# Fitting a minibinder to a helix-turn-helix protein

This site mixes hydrophobic side chains, which favor burial, with arginines and other polar groups, which need water or compatible partners. A binder must accommodate both. The target is a helix-turn-helix domain-containing protein from Pseudomonadaceae, and the minibinder has 73 residues.

Target sequence: MTNTSVPLRAQTQWFHVFRAMIDQGDVARIGPHAFTVYAVIKAHANFDHGLSKPGIQRISEQSGVSQAQVKRALGVLEKAGFIAKKKCGRSNHYTLREKVQVTQAGLPHTVVTWDYVPDRAQQTVTELKKAMIAGDLASTRTLNIERLNIQINLAGGNSQIDLGSLHTDLDRLPAGIRETLRRNLNRRSDLIHSSE

Starting binder: DVERTEDGLYALASRLRRLLKRRRKEGEDVTVFVGPSYIPNVYNVTFYPKGGTITIPFTLDEAIDLLLELLEQ

In silico complex, binder last:
């Protein structure tokens, strides 16, 4: 033993929460117990592959939430799409789902989801930003993409129409329904911008 | 008085379908269905005009507001 100096250490690891989870009201909807449980599960995510394996008792101890409330919170989180749960014997394995809503002209266009992997978290956001600039979300391999598209099925075929051309297709609806729908689509745009 | 829940939304959709059924004319032959999407809190509102379909995704609150406004006509 030639040197007795012990290095100083601190736990400085961190993870993000997207402002959208708060601004879109998801935290309010799932409640404080579910949000705290989500944070505990996210803190247990493996750095390299993102799988999180805390048992119910560990989640309860670290969250301060009773085991019964943890079980309810897990159901709430899964229904809201923030975790995927797989039962492995007597324990659960979790994947955290990140979710970002992409808009076009202030209207919901696409919801992009991906599995949270701490090592790749910043790279995934960078990939999303590049794909949005290029207008080609479908070319990414790391993102699960659901287009919130207006779908129009015409006689003899199906077509998918962006929101920018929707107004002419709405003429197939009775005028009362058409005008009400237009008002609600415009209102949707305003709600999406409320965070700024 | 409508609950602002998933069950409340489906109840509004059923009421609107009954209303549209009573108001059938050739130019107004339309119905509506509401179903889940695989995105939590997002619902597909589908209108069936003559000769096609129009499907629009809405959040729960947006879909409720839309159906309430349609019922008031």
């Amino acid at each position: 033993m030639t040197n007795t100096s012990v290095p100083l250490r601190a736990q400085t690891q961190w993870f993000h929460v997207f402002r959208a989870m708060i601004d879109q009201g998801d935290v309010a909807r799932i409640g404080p117990h579910a949000f705290t449980v989500y944070a505990v599960i996210k803190a247990h995510a493996n750095f390299d592959h993102g799988l999180s394996k805390p048992g119910i008792q560990r989640i309860s101890e670290q969250s301060g939430v009773s085991q019964a409330q943890v079980k309810r919170a897990l159901g709430v989180l899964e229904k809201a799409g923030f975790i995927a749960k797989k039962k492995c014997g007597r324990s659960n394995h979790y994947t955290l789902r990140e979710k970002v809503q992409v808009t076009q002209a202030g209207l919901p266009h696409t919801v992009v989801t991906w599995d949270y992997v701490p090592d790749r978290a910043q790279q995934t956001v960078t990939e999303l930003k590049k794909a949005m600039i290029a207008g080609d979300l479908a070319s990414t391999r790391t993102l699960n993409i659901e287009r919130l598209n207006i779908q129009i099925n015409l006689a003899g075929g199906n077509s998918q129409i962006d929101l920018g051309s929707l107004h002419t297709d709405l003429d197939r609806l009775p005028a009362g329904i058409r005008e009400t729908l237009r008002r609600n689509l415009n209102r949707r745009s305003d709600l999406i911008h409320s965070s700024e | 008085d409508v609950e602002r829940t998933e069950d409340g939304l489906y109840a509004l959709a059923s009421r609107l379908r009954r209303l549209l059924k009573r108001r059938r004319k050739e130019g107004e032959d339309v119905t509506v269905f509401v179903g889940p999407s695989y995105i939590p809190n997002v619902y597909n509102v589908t209108f069936y005009p003559k000769g096609g379909t129009i499907t629009i995704p809405f959040t729960l609150d947006e879909a409720i507001d839309l159906l309430l406004e349609l019922l008031e006509q």

All structures and outcomes here are computed predictions, untested by experiment. Each variant is made from the running best and compared with it. Target residues are labelled as such; all others are the binder's.

## 1. Y38T/P40A

What does Y38T/P40A do in a binder loop?

Predicted binding is unchanged. Y38 originally rests against target E146, while P40 has no stable contact. The variant's placement is too uncertain to say what the replacements touch.

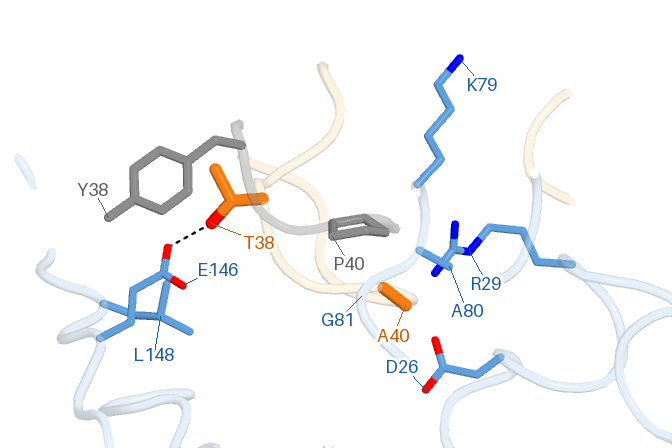
Y38T/P40A with target R29, E146 and L148; old side chains are gray, new ones orange and target residues blue. These views use one predicted model apiece and draw its polar contacts as dashes; the text goes by what most predictions agree on, which may be fewer bonds.

## 2. Y38E

Does a negative charge there, Y38E, make a difference?

The mutation is predicted to be harmless. The binder shifts, and E38 only grazes target Q24 and Q101, suggesting that tyrosine's packing against target E146 is dispensable.

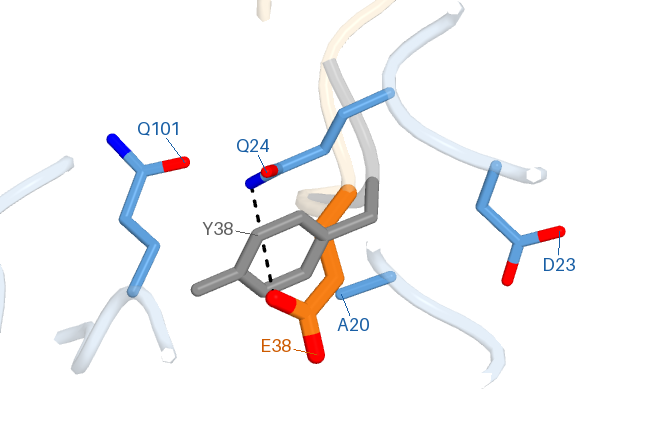
Y38E with target D23, Q24 and Q101, the old binder superimposed on the new pose.

## 3. L66Y/Q73R

How does L66Y/Q73R, in helix 2 and the tail beyond it, fare?

Predicted affinity falls. L66 lies against target T180, L181 and N184, while Q73 hydrogen-bonds to target G176 and T180. Larger side chains may fit poorly, but the variant cannot be placed reliably enough to tell.

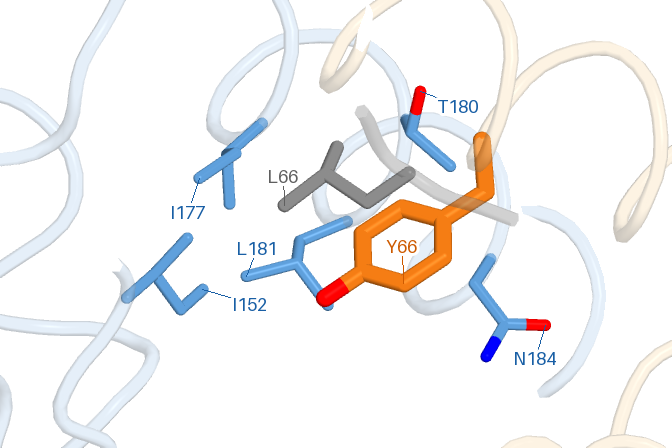
L66Y with target T180, L181 and N184.

## 4. V42I/G52S

What follows from enlarging a strand 2 residue and a loop residue with V42I/G52S?

Predicted affinity holds steady. V42 has no lasting contact, and G52 only brushes target N153 and R172, so there may be little to lose. The new contacts are uncertain.

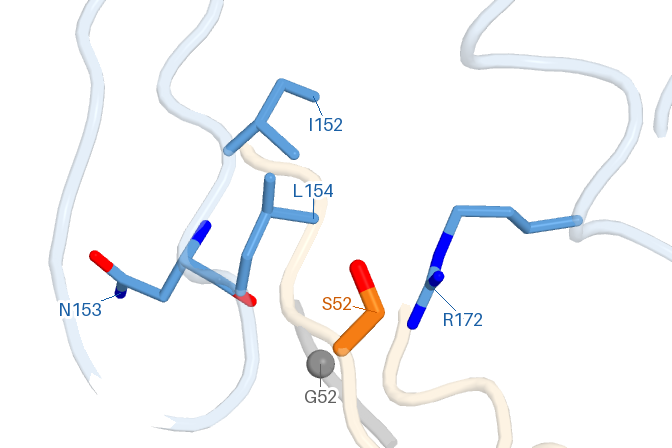
G52S, superimposed on the earlier pose, with target N153 and R172.

## 5. E28Q/T53V

Do the loop mutations E28Q/T53V matter?

Together they are predicted to be harmless. E28 touches target P174, and T53 hydrogen-bonds to target N153. Valine lacks threonine's hydroxyl, but no dependable pose shows which contacts survive. The starting design remains the running best.

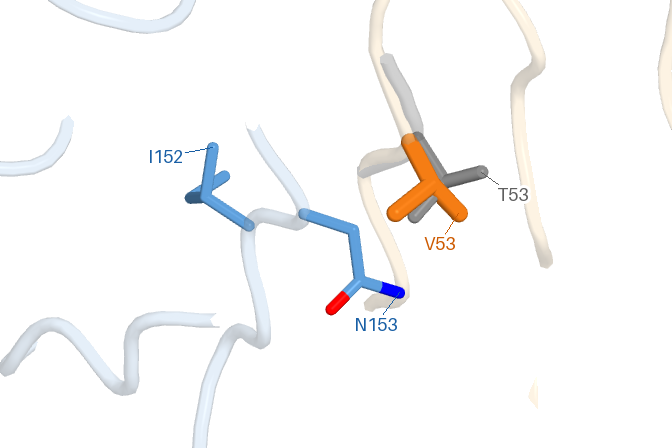
T53V, superimposed on the earlier pose, with target I152 and N153.

## 6. P57E

What happens when P57E replaces a proline in strand 3?

Predicted binding is improved, and this variant becomes the running best. E57 keeps proline's backbone hydrogen bond to target R188. In a shifted pose, it also pairs backbones with target I152, touches target N153 and bonds to the backbone of target L154. Proline has no backbone NH, so supplying one may matter more than adding charge.

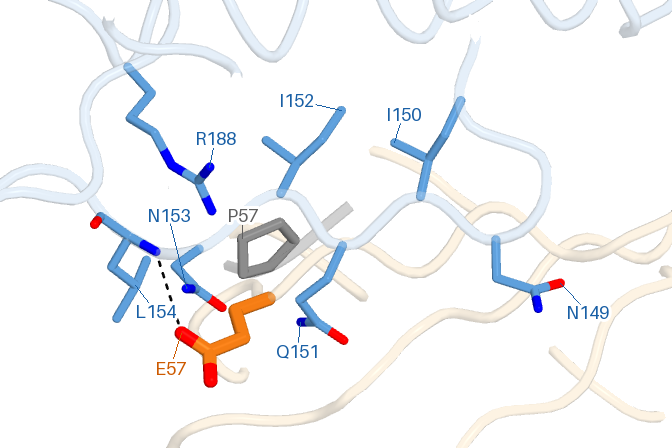
P57E with target I152, N153, L154 and R188.

## 7. I56V

Is strand 3 sensitive to losing one carbon through I56V?

Predicted binding is unchanged, and the mutation is not kept. Isoleucine contacts target I152 and L181, whereas valine meets target P108 and L185, plausibly an even exchange of hydrophobic contacts.

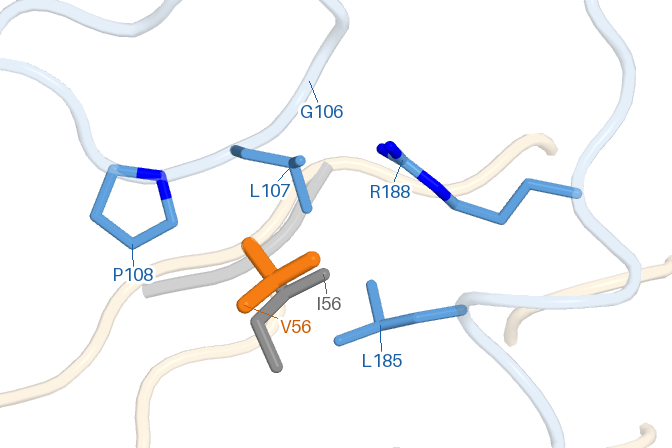
I56V with target P108 and L185, the old binder superimposed on the new pose.

## 8. Y48W/T55V

What comes of Y48W/T55V, in strands 2 and 3?

Predicted affinity rises sharply, and both mutations join the running best. Y48 has no consistent partner, but W48 lies against target G25 and R29. T55 pairs backbones with target I150 and I152, whereas V55 contacts target Q24 and Q101.

The binder repositions, losing T53's hydrogen bonds and bringing F33 against target Q24, G25 and A28. Broader aromatic packing may explain the gain, though neither mutation can take sole credit.

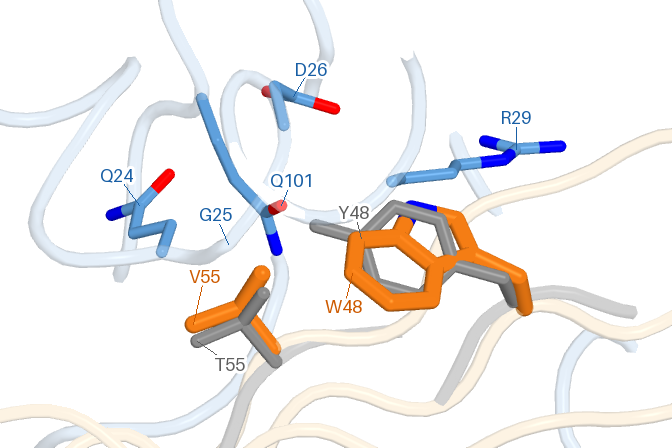
Y48W/T55V with target Q24, G25, R29 and Q101, the old binder superimposed on the new pose.

## 9. V30T/F58I

How does the interface respond to V30T/F58I?

Predicted binding is reduced. Loop residue 30 still touches target P174. In strand 3, however, F58 spans target L181, N184, L185 and R188, while I58 reaches only the arginine. F47 and I54 also lose target L173. Poorer hydrophobic coverage is a likely cause, although V30T may contribute.

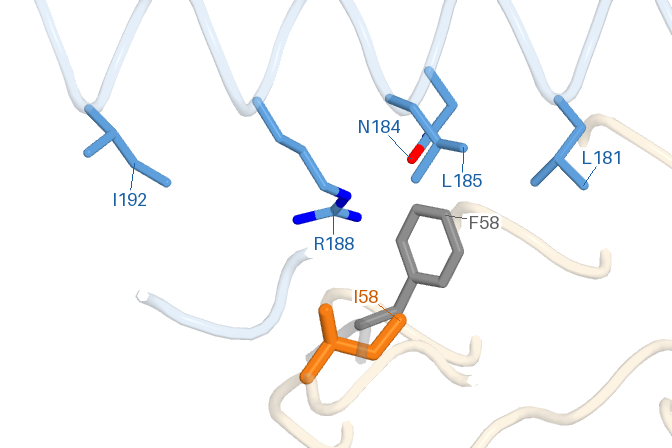
F58I with target L181, N184, L185 and R188.

## 10. V30L/E62L

What is the effect of two leucines, V30L/E62L?

Predicted affinity falls steeply. L30 retains the contact with target P174. In helix 2, E62 touches target R188 and hydrogen-bonds to target S189; L62 instead sits against target N153 and R188 in an altered pose. Leucine's side chain cannot form those bonds and may suit these polar neighbors poorly, but its effect is not isolated.

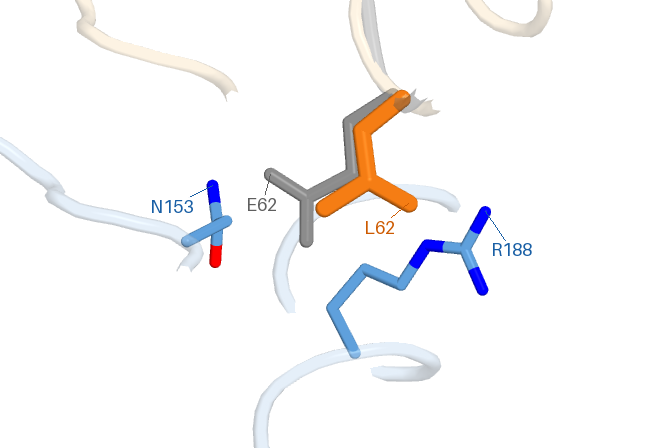
E62L with target N153 and R188, the old binder superimposed on the new pose.

## 11. G52E/T53P

What does G52E/T53P do in the loop before strand 3?

The pair is predicted to be helpful and is carried forward. G52 merely skims target R172, whereas E52 bonds to it through the backbone and forms a salt bridge with target K99. P53, like T53, hardly touches the target. The added interactions, a stiffer loop or both could be responsible.

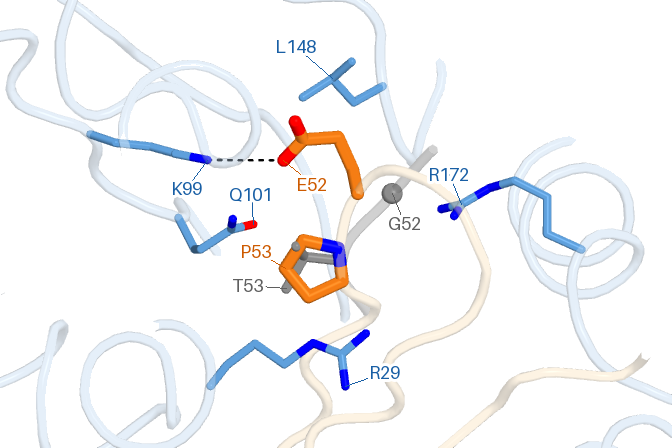
G52E/T53P with target K99, Q101 and R172.

## 12. E28I

Does making a loop residue hydrophobic with E28I alter anything?

Predicted affinity stays level, so E28 remains. Both side chains rest on target P174, although V30 loses target I177 in the variant. As with E28Q, the charge appears unnecessary.

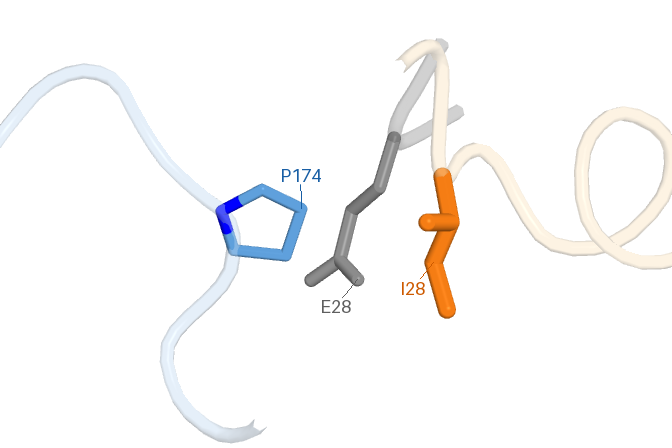
E28I with target P174.

## 13. E52G/I56T

How does E52G/I56T compare with the running best?

Predicted binding is unchanged, and neither mutation is kept. G52 loses the salt bridge to target K99 but preserves the backbone bond to target R172. T56 keeps target L181 while releasing target P108 and L185. The salt bridge therefore seems inessential, though new contacts from T31 and F33 to target R29 may compensate.

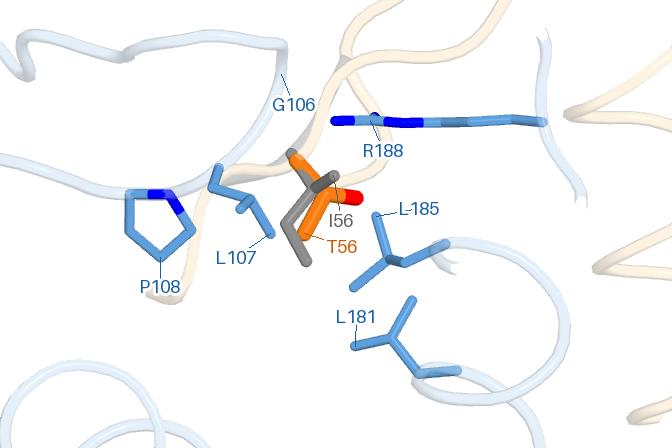
I56T with target P108, L181 and L185.

## 14. L66Q/E69T

What happens along helix 2 with L66Q/E69T?

The pair is predicted to be harmful. Q66 gains a hydrogen bond to target N184 but loses leucine's contact with target T180. T69 still touches target T180, yet gives up glutamate's salt bridges to target R183 and R187 and its bond to target N184. Lost charge pairing and added polarity beside target L181 could both contribute.

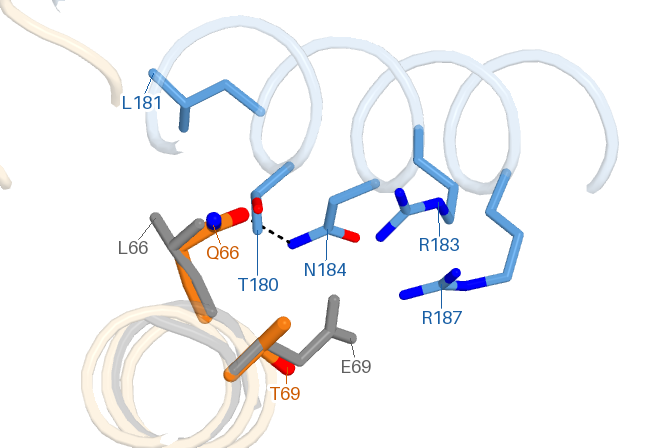
L66Q/E69T with target T180, L181, R183, N184 and R187.

## 15. V30Y/L70I

What results from V30Y/L70I, in a loop and helix 2?

Predicted affinity falls. Y30 adds target L173 to valine's contacts with target P174 and I177. I70 keeps target I177 but loses target T180, and Q73 no longer lies against target G176. Isoleucine's branching near the backbone may disturb helix packing, or tyrosine may be too bulky.

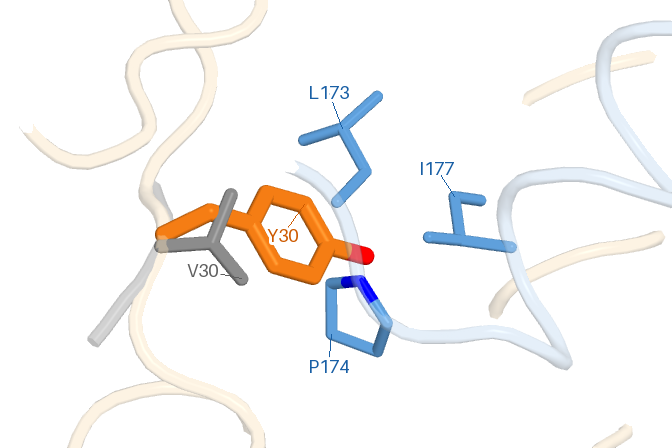
V30Y with target L173, P174 and I177.

## 16. I56F

What does an aromatic ring, I56F, do in strand 3?

It is predicted to be harmless, and the running best stands. F56 adds target L107 to isoleucine's contacts with target P108, L181 and L185. Together with the valine and threonine variants, this suggests a tolerant position where extra contact brings no clear gain.

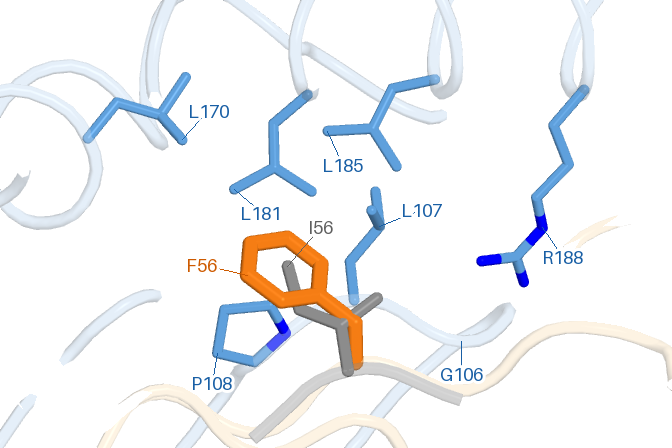
I56F with target L107, P108, L181 and L185.

## 17. E57I/T59L

How does a more hydrophobic strand 3, E57I/T59L, fare?

Predicted binding is greatly reduced. By now E57 pairs backbones with target G106. I57 loses that bond and meets target L107, P108 and L154, while position 59 still has no regular partner. The binder moves, separating F33 and N44 from target Q24. Isoleucine also has a backbone NH, so the loss may stem from this repositioning.

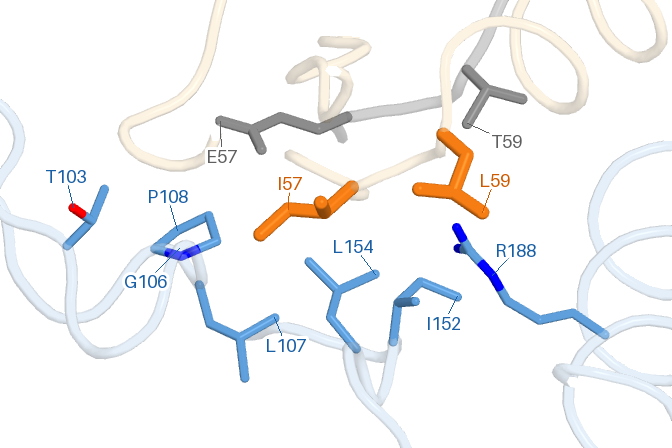
E57I/T59L with target G106, L107, P108 and L154.

## What this target wants from a binder

The overall best carries Y48W/G52E/T53P/T55V/P57E. Its predicted binding is greatly improved over the start, and its interface is confidently modelled.

Final binder: DVERTEDGLYALASRLRRLLKRRRKEGEDVTVFVGPSYIPNVYNVTFWPKGEPIVIEFTLDEAIDLLLELLEQ

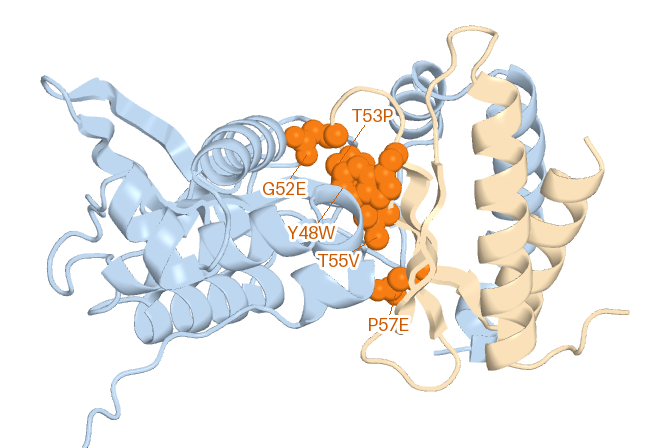
The final complex, with the target pale blue, the binder pale orange and side chains that differ from the start as orange spheres.

The predictions favor hydrophobic coverage of target L173, I177, L181 and L185, supplied by residues including V30, F47, F58, L66 and L70. Beside this patch, they favor glutamates at 62 and 69, facing target arginines. On the second surface, they favor W48 and V55 together, with aromatic F33 also covering the region around target Q24 and G25. Glutamate is the preferred residue among those tried at 57, where it makes backbone hydrogen bonds, and E52 with P53 suits the preceding loop.

Positions 28, 38 and 56 appear tolerant. The predictions disfavor variants that shrink F58, replace L66 or L70, remove the charge at 62 or 69, or make 57 and 59 hydrophobic together. Each of these warnings comes from paired mutations, so blame for any single position remains an inference.